# Fitting an antibody to a thioredoxin surface

How can one binder satisfy acidic side chains, exposed backbone and hydrophobic patches bordered by positive charge? This is the problem posed by a site on thiol reductase thioredoxin from the Bacillus cereus group. All structures and binding outcomes here are computed, not measured.

Target: MIILLCIAIFIEKKQDRIAEKDYYSNTISFSDLRKNIGDKKEQIVYFYQTSCIHCKKVSPIIVPLAKKLGIDMKVINIENVDSVWDEYNIVGTPTIIHFKDGKEKGRISGENSSREFKKWFAQIKVK

Starting antibody Fv: VH: QVQLVQSGAEVKKPGASVKVSCKASGYDVDIYHIHWVRQAPGQGLEWMGRINRLLNLIKYAPRLQDRVTMTRDTSTSTVYMELSSLRSEDTAVYYCARIRPRLPDSYWGQGTTVTVSS VL: DVVMTQSPLSLPVTLGQPASISCKSSQSVRFGDGDNYLHWFQQRPGQSPRRLIYKASNRDSGVPDRFSGSGSGTDFTLKISRVEAEDVGVYYCMQAMYEPFTFGQGTRLEIK

In silico complex, binder last:
Amino acid sequence: MIILLCIAIFIEKKQDRIAEKDYYSNTISFSDLRKNIGDKKEQIVYFYQTSCIHCKKVSPIIVPLAKKLGIDMKVINIENVDSVWDEYNIVGTPTIIHFKDGKEKGRISGENSSREFKKWFAQIKVK
Amino acid sequence: QVQLVQSGAEVKKPGASVKVSCKASGYDVDIYHIHWVRQAPGQGLEWMGRINRLLNLIKYAPRLQDRVTMTRDTSTSTVYMELSSLRSEDTAVYYCARIRPRLPDSYWGQGTTVTVSS
Amino acid sequence: DVVMTQSPLSLPVTLGQPASISCKSSQSVRFGDGDNYLHWFQQRPGQSPRRLIYKASNRDSGVPDRFSGSGSGTDFTLKISRVEAEDVGVYYCMQAMYEPFTFGQGTRLEIK
């Protein structure tokens, strides 16, 4: 019982470190995001939490997909930063928001199929 | 403590526009959205949209998006809601509010009565 | 748009007795981690709305503990354990999972 719990905790921590390398390296700071919105720069931003079970399932889908489509998707960890959740009216993670011309053009939240994410990213390329 | 203070009652004719102000008083450094909600006489509540107090991030209710414009003046901590091409069914009390879906404590303005009559 | 349906629409109650208001959504307002983005508001006669409950079951500051919220997904309940005279007014549920935010029709609570 205790040995199995310790093994499970160790495996989870190792998986978190691997995910950080593979999926969360293209970071943006809160201040840079605010500045880019103010400067009307186009931003595609993935809001996530390290502890988020749905993020762990979604990140392996959307991060490679964005790269394949040539979309510079920035990532930002909002775990335990409730003010930022309110700042962007985020109801949960994963959430991807498209900012353009100083406005939110669209968002997609939660677990979705690879096809649904592909459709959403295709709409970004047209907009 | 933060209070939301709205501009006074307005009487308008059909086809006109109305602009309602909502000023945040007191000290508040947080970045949040001000929501606009209206209530026709004897009726329920209708969400009209939101504007971020400091960032130019705006979302309008789809039913109103062609007629509503929200703006802000950060130097006076004031947001505005403008509704154009007024109709008699736009007669309502208009509220501004800080509504935080995840966090405690909402604040509501006192309401602004807009009457549209021919 | 998510349709929010309240019942009853009119609720006469004897002082000191419990009251219960139902709110049903046309689709789930629960997000992944179990948070239910369902709020309850009270509007006393002649006043602005006041939020009582956020995320289905959490009271805002200063809300008496006789008010409680429960439910998940599409079915939610506001309960008042002992109705007081000051509780007269209209109660609205609102979902904040999807934009546009949408309200129920309201439940008018009256003392009989």

Binder residues are marked HC (heavy chain) or LC (light chain); unmarked residues belong to the target. Numbering is sequential along each chain. Each variant is built on the best design so far, called the reference.

## Around Glu87 and Val91

HC Ile31 rests against Arg34 and Glu87, while LC Phe101 grazes Asn89. Would HC p.Ile31Ser with LC p.Phe101Trp beat the starting design?

Result: Most likely, yes; predicted binding improves, and both enter the reference. HC Ser31 has no lasting contact and LC Trp101 only grazes Asn89. The benefit may be indirect, since HC His33 now meets Asn89 and hydrogen-bonds to the Asp86 backbone.

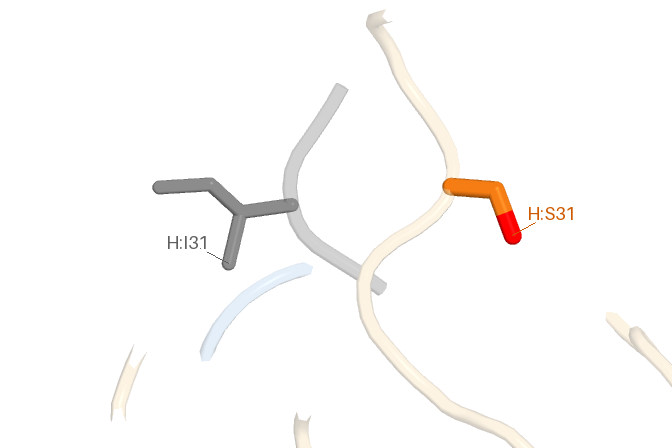
HC p.Ile31Ser, overlaid with the old side chain gray and the new orange; target residues, blue in close-ups, are too distant to appear. Each close-up shows one of several predicted models, with close polar atoms joined by dashes; the description keeps to bonds found in a majority of the models.

HC Asn52 hydrogen-bonds to the Glu87 backbone; HC Leu57 lies against Ile37, Phe99 and Lys103. Keep, cut or indifferent: HC p.Asn52His with HC p.Leu57Trp?

Result: Cut; predicted binding worsens greatly. No reliable complex emerges, perhaps because the larger rings crowd the site.

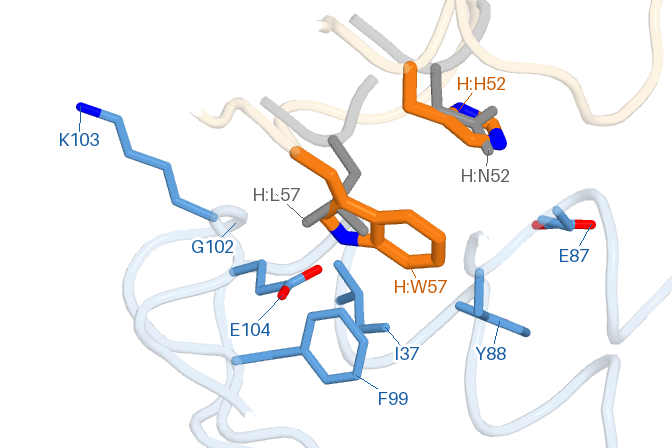
HC p.Asn52His and p.Leu57Trp near Ile37, Glu87 and Phe99.

HC Ile58 bonds backbone to backbone with Gly102 and Glu104; LC Phe31 covers Val91, Gly92, Thr93, Ser109 and Gly110. True or false: HC p.Ile58Leu with LC p.Phe31Val strengthens binding?

Result: False; modelled binding is far weaker, and the docking uncertain. Valine may be too small to cover this patch, though neither replacement is tested alone.

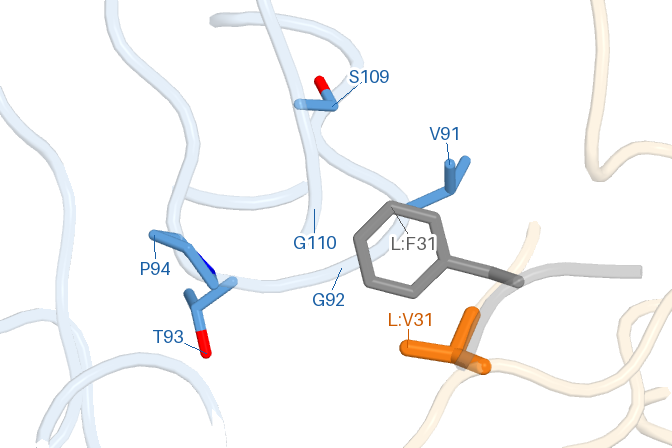
LC p.Phe31Val near Val91, Gly92 and Ser109.

HC His33 bonds to the Asp86 backbone and touches Asn89; LC Glu99 hydrogen-bonds to Asn89 near Glu104. Would HC p.His33Met with LC p.Glu99Gln beat the reference?

Result: Probably not; it is predicted to fall far short. Its contacts are unresolved, but methionine cannot reproduce histidine's hydrogen bond, which may contribute.

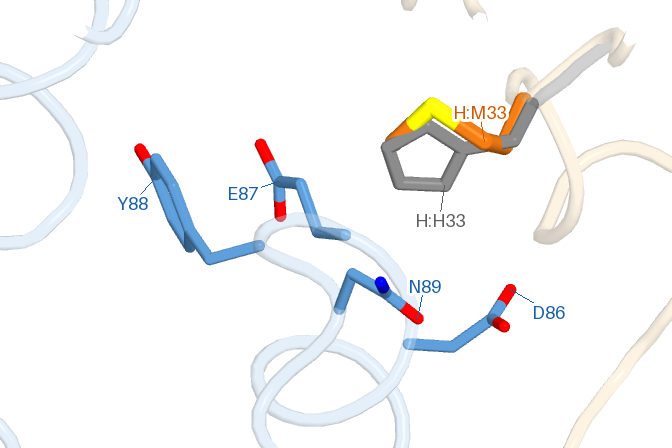
HC p.His33Met, overlaid on the reference pose near Asp86 and Asn89.

HC Arg50 forms a salt bridge with Glu104 near Arg107; LC Tyr37 touches Val91 and bonds to its backbone. What is your call on HC p.Arg50Gln with LC p.Tyr37Pro?

Result: Cut; computed binding drops sharply, leaving no dependable arrangement. Glutamine lacks the bridging charge, and proline may distort the LC loop.

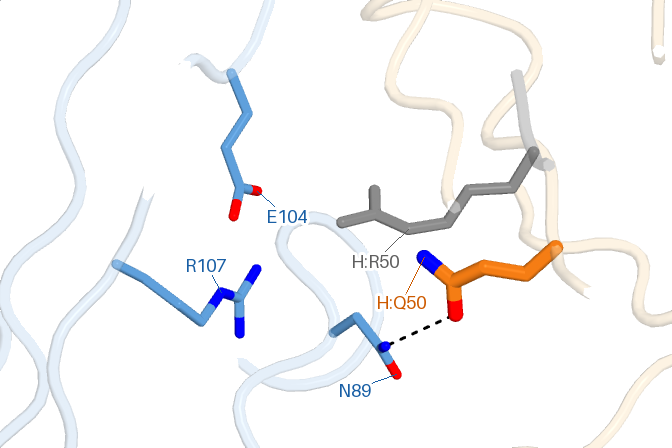
HC p.Arg50Gln near Asn89, Glu104 and Arg107.

HC His33 and HC Asn52 bond to the backbones of Asp86 and Glu87, respectively. True or false: HC p.His33Arg with HC p.Asn52Arg strengthens binding?

Result: False; predicted binding is much weaker, and the antibody cannot be placed reliably. Despite the acidic neighbours, arginines may be too long to preserve these bonds.

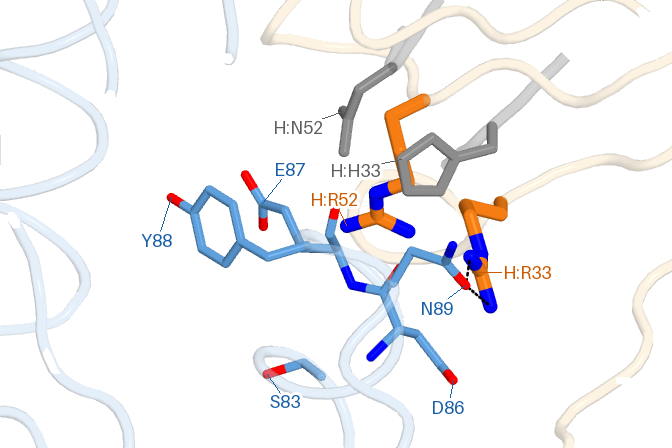
HC p.His33Arg and p.Asn52Arg near Asp86 and Glu87.

HC Leu57 contacts Ile37, Phe99 and Lys103; LC Tyr37 touches and bonds to Val91. Would HC p.Leu57Phe with LC p.Tyr37Phe outperform the reference?

Result: Probably not; it falls short in the prediction. HC Phe57 trades Lys103 for Tyr88, and LC Phe37 touches Val91 without bonding. HC His33 also loses its Asp86 bond, suggesting a disturbed fit.

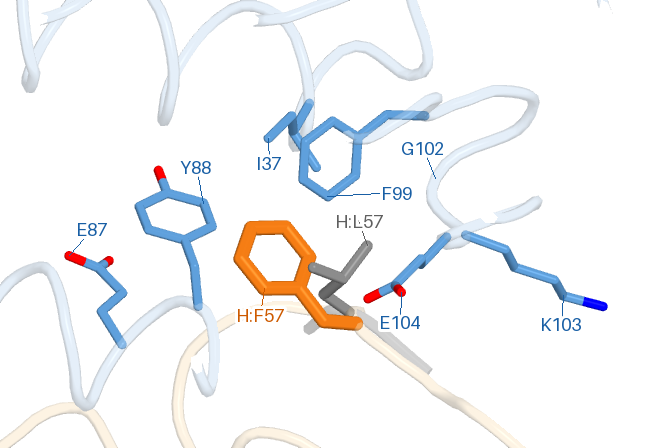
HC p.Leu57Phe near Ile37, Tyr88 and Phe99.

HC Asp30 has no stable target contact, while LC Tyr37 bonds to the Val91 backbone. Keep, cut or indifferent: HC p.Asp30Glu with LC p.Tyr37Phe?

Result: Indifferent; predicted binding is about level, so the reference stays. HC Glu30 remains unengaged, and LC Phe37 retains only the packing. The hydroxyl may be dispensable, or offset by a new bond from HC Ser31 to Glu87.

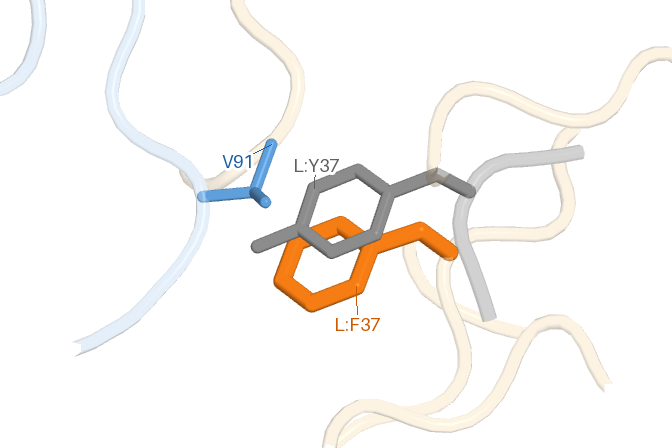
LC p.Tyr37Phe beside Val91.

HC Asn52 bonds to the Glu87 backbone, and HC Leu57 meets Ile37, Phe99 and Lys103. True or false: HC p.Asn52Asp with HC p.Leu57Ile strengthens binding?

Result: False; computed binding weakens greatly, with no trustworthy geometry. Similar size is apparently insufficient: aspartate brings negative charge toward Glu87, and isoleucine branches closer to the backbone.

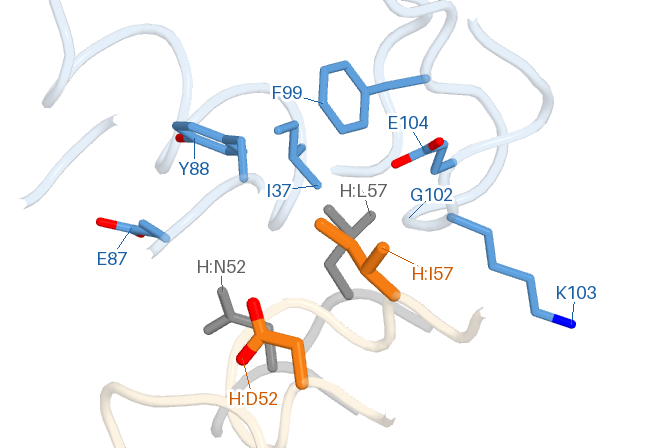
HC p.Asn52Asp and p.Leu57Ile near Ile37, Glu87 and Phe99.

## The Asn89 loop and the Arg34 helix

HC Ile58 makes backbone bonds with Gly102 and Glu104; HC Pro101 brushes Asn89. Would HC p.Ile58Asn with HC p.Pro101Arg beat the reference?

Result: Most likely, yes; predicted binding improves, and both carry forward. HC Arg101 hydrogen-bonds to Asn89 and touches Val91. The antibody shifts: HC Asn58 has no steady contact, HC Arg50 loses its salt bridge, and HC Arg53 meets Arg34. The new contacts seemingly outweigh those lost.

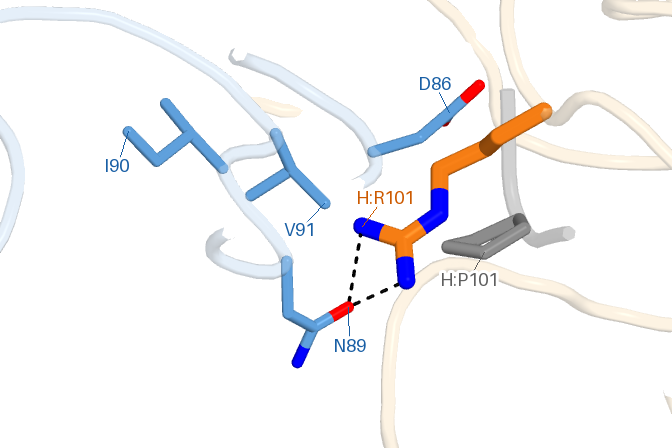
HC p.Pro101Arg near Asn89 and Val91.

HC His33 bonds to the Asp86 backbone and touches Glu87; HC Arg53 lies against Arg34 and salt-bridges Glu87. What is your call on HC p.His33Asn with HC p.Arg53Ile?

Result: Cut; modelled binding worsens. HC Asn33 preserves the backbone bond, but HC Ile53 disengages, so the missing salt bridge may contribute.

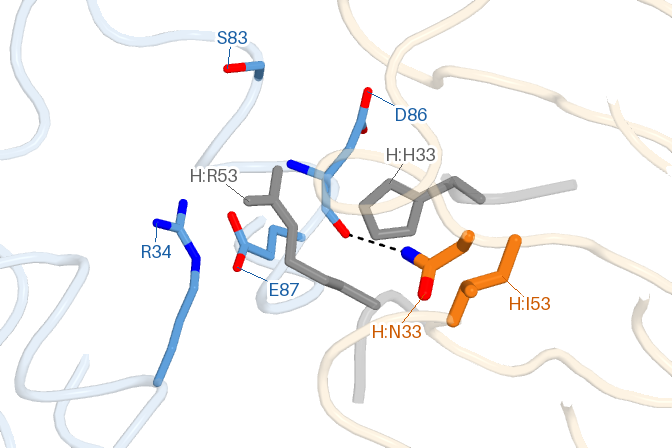
HC p.His33Asn and p.Arg53Ile near Arg34, Asp86 and Glu87.

HC Arg53 pairs with Glu87; HC Arg102 pairs with Asp82 and leans on Trp85. True or false: HC p.Arg53Trp with HC p.Arg102Val strengthens binding?

Result: False; predicted binding is far weaker. The complex is unresolved, plausibly because both salt bridges are removed.

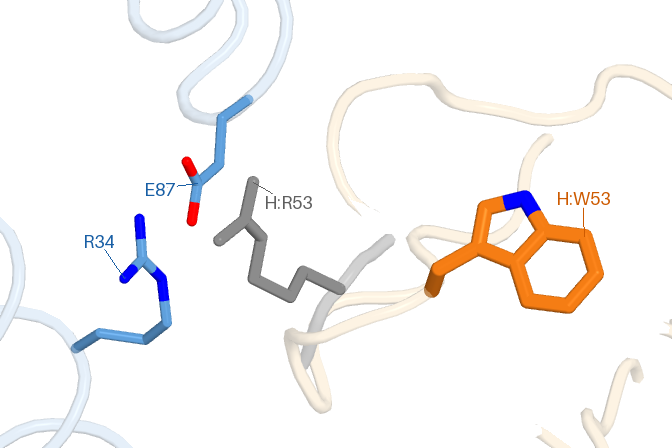
HC p.Arg53Trp, overlaid on the reference pose near Arg34 and Glu87.

HC Leu54 sits against Arg34 and Ile37, and LC Met97 against Val91. Would HC p.Leu54Asp with LC p.Met97Thr surpass the reference?

Result: Probably not; expected binding falls far short, with no convincing placement. Shorter, more polar side chains probably suit these hydrophobic contacts poorly.

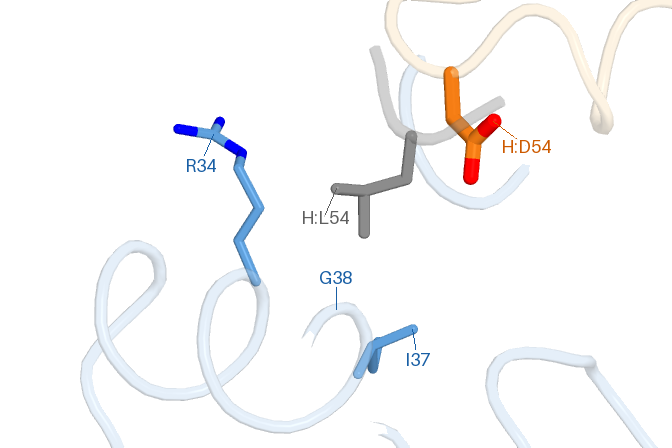
HC p.Leu54Asp near Arg34 and Ile37.

## Asp86 and the surrounding rim

HC His33 touches Asp86 and bonds to its backbone; LC Tyr37 does likewise with Val91. Keep, cut or indifferent: HC p.His33Asn with LC p.Tyr37Trp?

Result: Keep; predicted binding improves, making this the reference. Both backbone bonds persist, and HC Asn33 adds a bond from its own backbone to Asp86. HC Tyr32 now reaches Asp82 and Ser83, while HC Arg101 leaves Val91. A closer fit to the acidic helix may explain the gain, which belongs to the pair.

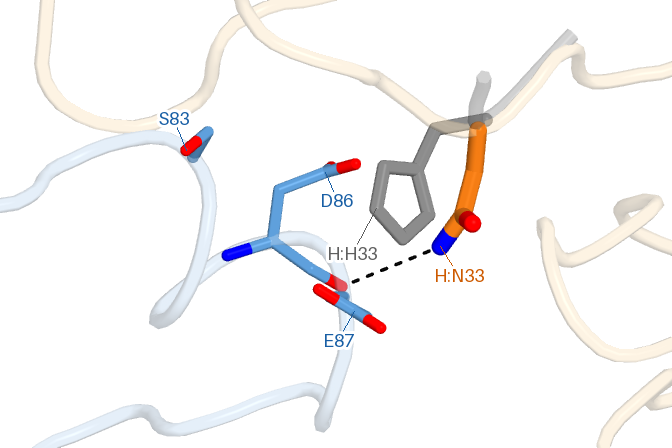
HC p.His33Asn near Ser83, Asp86 and Glu87.

HC Arg101 bonds to Asn89 and the backbones of Trp85 and Ile90; LC Phe31 covers the patch around Gly92. True or false: HC p.Arg101Ser with LC p.Phe31Thr strengthens binding?

Result: False; computed binding is much weaker. HC Ser101 merely brushes Asp86, LC Thr31 reaches only Val91, and HC Tyr32 loses Asp82 and Asp86. Both new side chains seem too short.

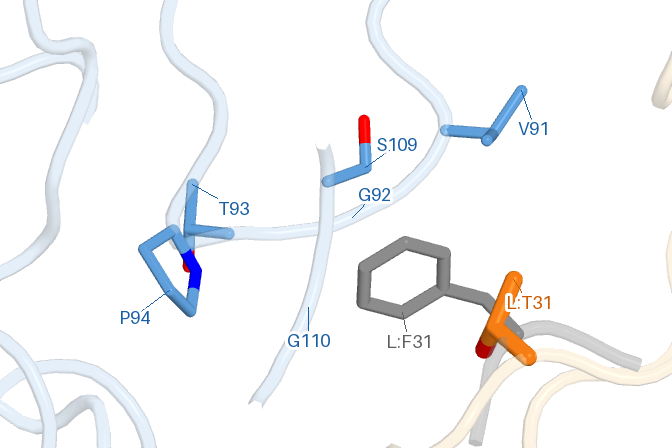
LC p.Phe31Thr near Val91, Gly92 and Ser109.

HC Arg53 touches Arg34 despite their like charges; HC Asn56 skims Lys40, Gly102 and Lys103. Would HC p.Arg53Asp with HC p.Asn56Glu beat the reference?

Result: Probably not; predicted binding is far worse. Neither acid finds a salt bridge, and HC Tyr32 loses Asp82 and Ser83. Nearby opposite charges apparently cannot make up for lost contact.

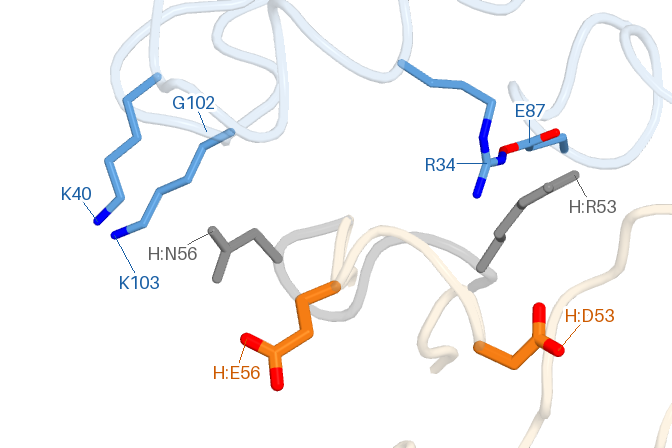
HC p.Arg53Asp and p.Asn56Glu near Arg34, Lys40 and Lys103.

HC Tyr32 hydrogen-bonds to Asp82 and touches Ser83 and Asp86; HC Arg50 grazes Asn89. What is your call on HC p.Tyr32Phe with HC p.Arg50Leu?

Result: Cut; modelled binding worsens. HC Phe32 moves to Arg34 and Glu87, and HC Leu50 is unengaged. HC Lys59 gains a salt bridge with Glu104, but HC Asn52 loses its Glu87 bond. The hydroxyl may help position the HC loops, though its effect is not isolated.

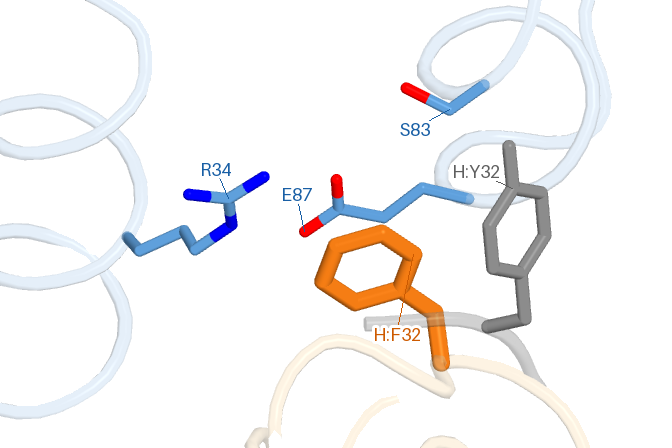
HC p.Tyr32Phe, with the reference overlaid on the new pose, near Arg34, Ser83 and Glu87.

## The whole interface

The best design combines HC p.Ile31Ser, p.His33Asn, p.Ile58Asn and p.Pro101Arg with LC p.Tyr37Trp and p.Phe101Trp. Its interface is confidently modelled, and its predicted binding is far better than the starting design's.

Final antibody Fv: VH: QVQLVQSGAEVKKPGASVKVSCKASGYDVDSYNIHWVRQAPGQGLEWMGRINRLLNLNKYAPRLQDRVTMTRDTSTSTVYMELSSLRSEDTAVYYCARIRRRLPDSYWGQGTTVTVSS VL: DVVMTQSPLSLPVTLGQPASISCKSSQSVRFGDGDNWLHWFQQRPGQSPRRLIYKASNRDSGVPDRFSGSGSGTDFTLKISRVEAEDVGVYYCMQAMYEPWTFGQGTRLEIK

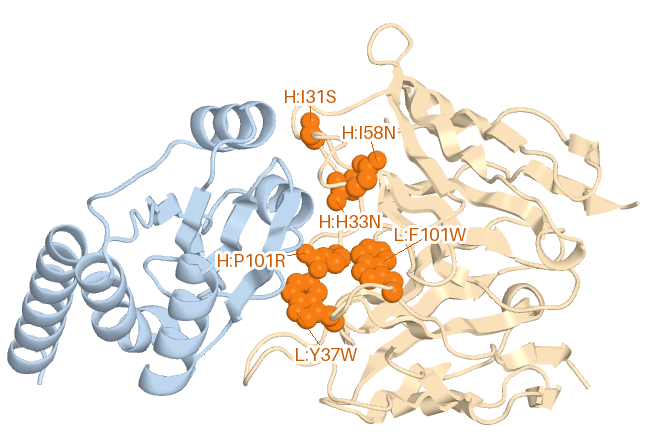
The final complex, with the target pale blue, the binder pale orange and changed side chains as orange spheres.

Because replacements come in pairs, preferences at single positions are inferences. From Asp82 to Ile90, the predictions favor well-placed hydrogen bonds, often to backbone: compact asparagines at HC 33 and 52, tyrosine at HC 32, and a long arginine at HC 101. HC Arg102 adds a salt bridge to Asp82, and LC Glu99 bonds to Asn89.

On either side, they favor hydrophobic cover: leucines at HC 54 and 57 against Ile37, with aromatic rings at LC 31 and 37 and methionine at LC 97 around Val91.

They disfavor shrinking LC Phe31, reshaping HC Leu57, replacing HC Arg53, and putting long side chains at HC 33 or 52. They also caution against choosing a residue by neighbouring charge alone, without the length and shape to make the contact.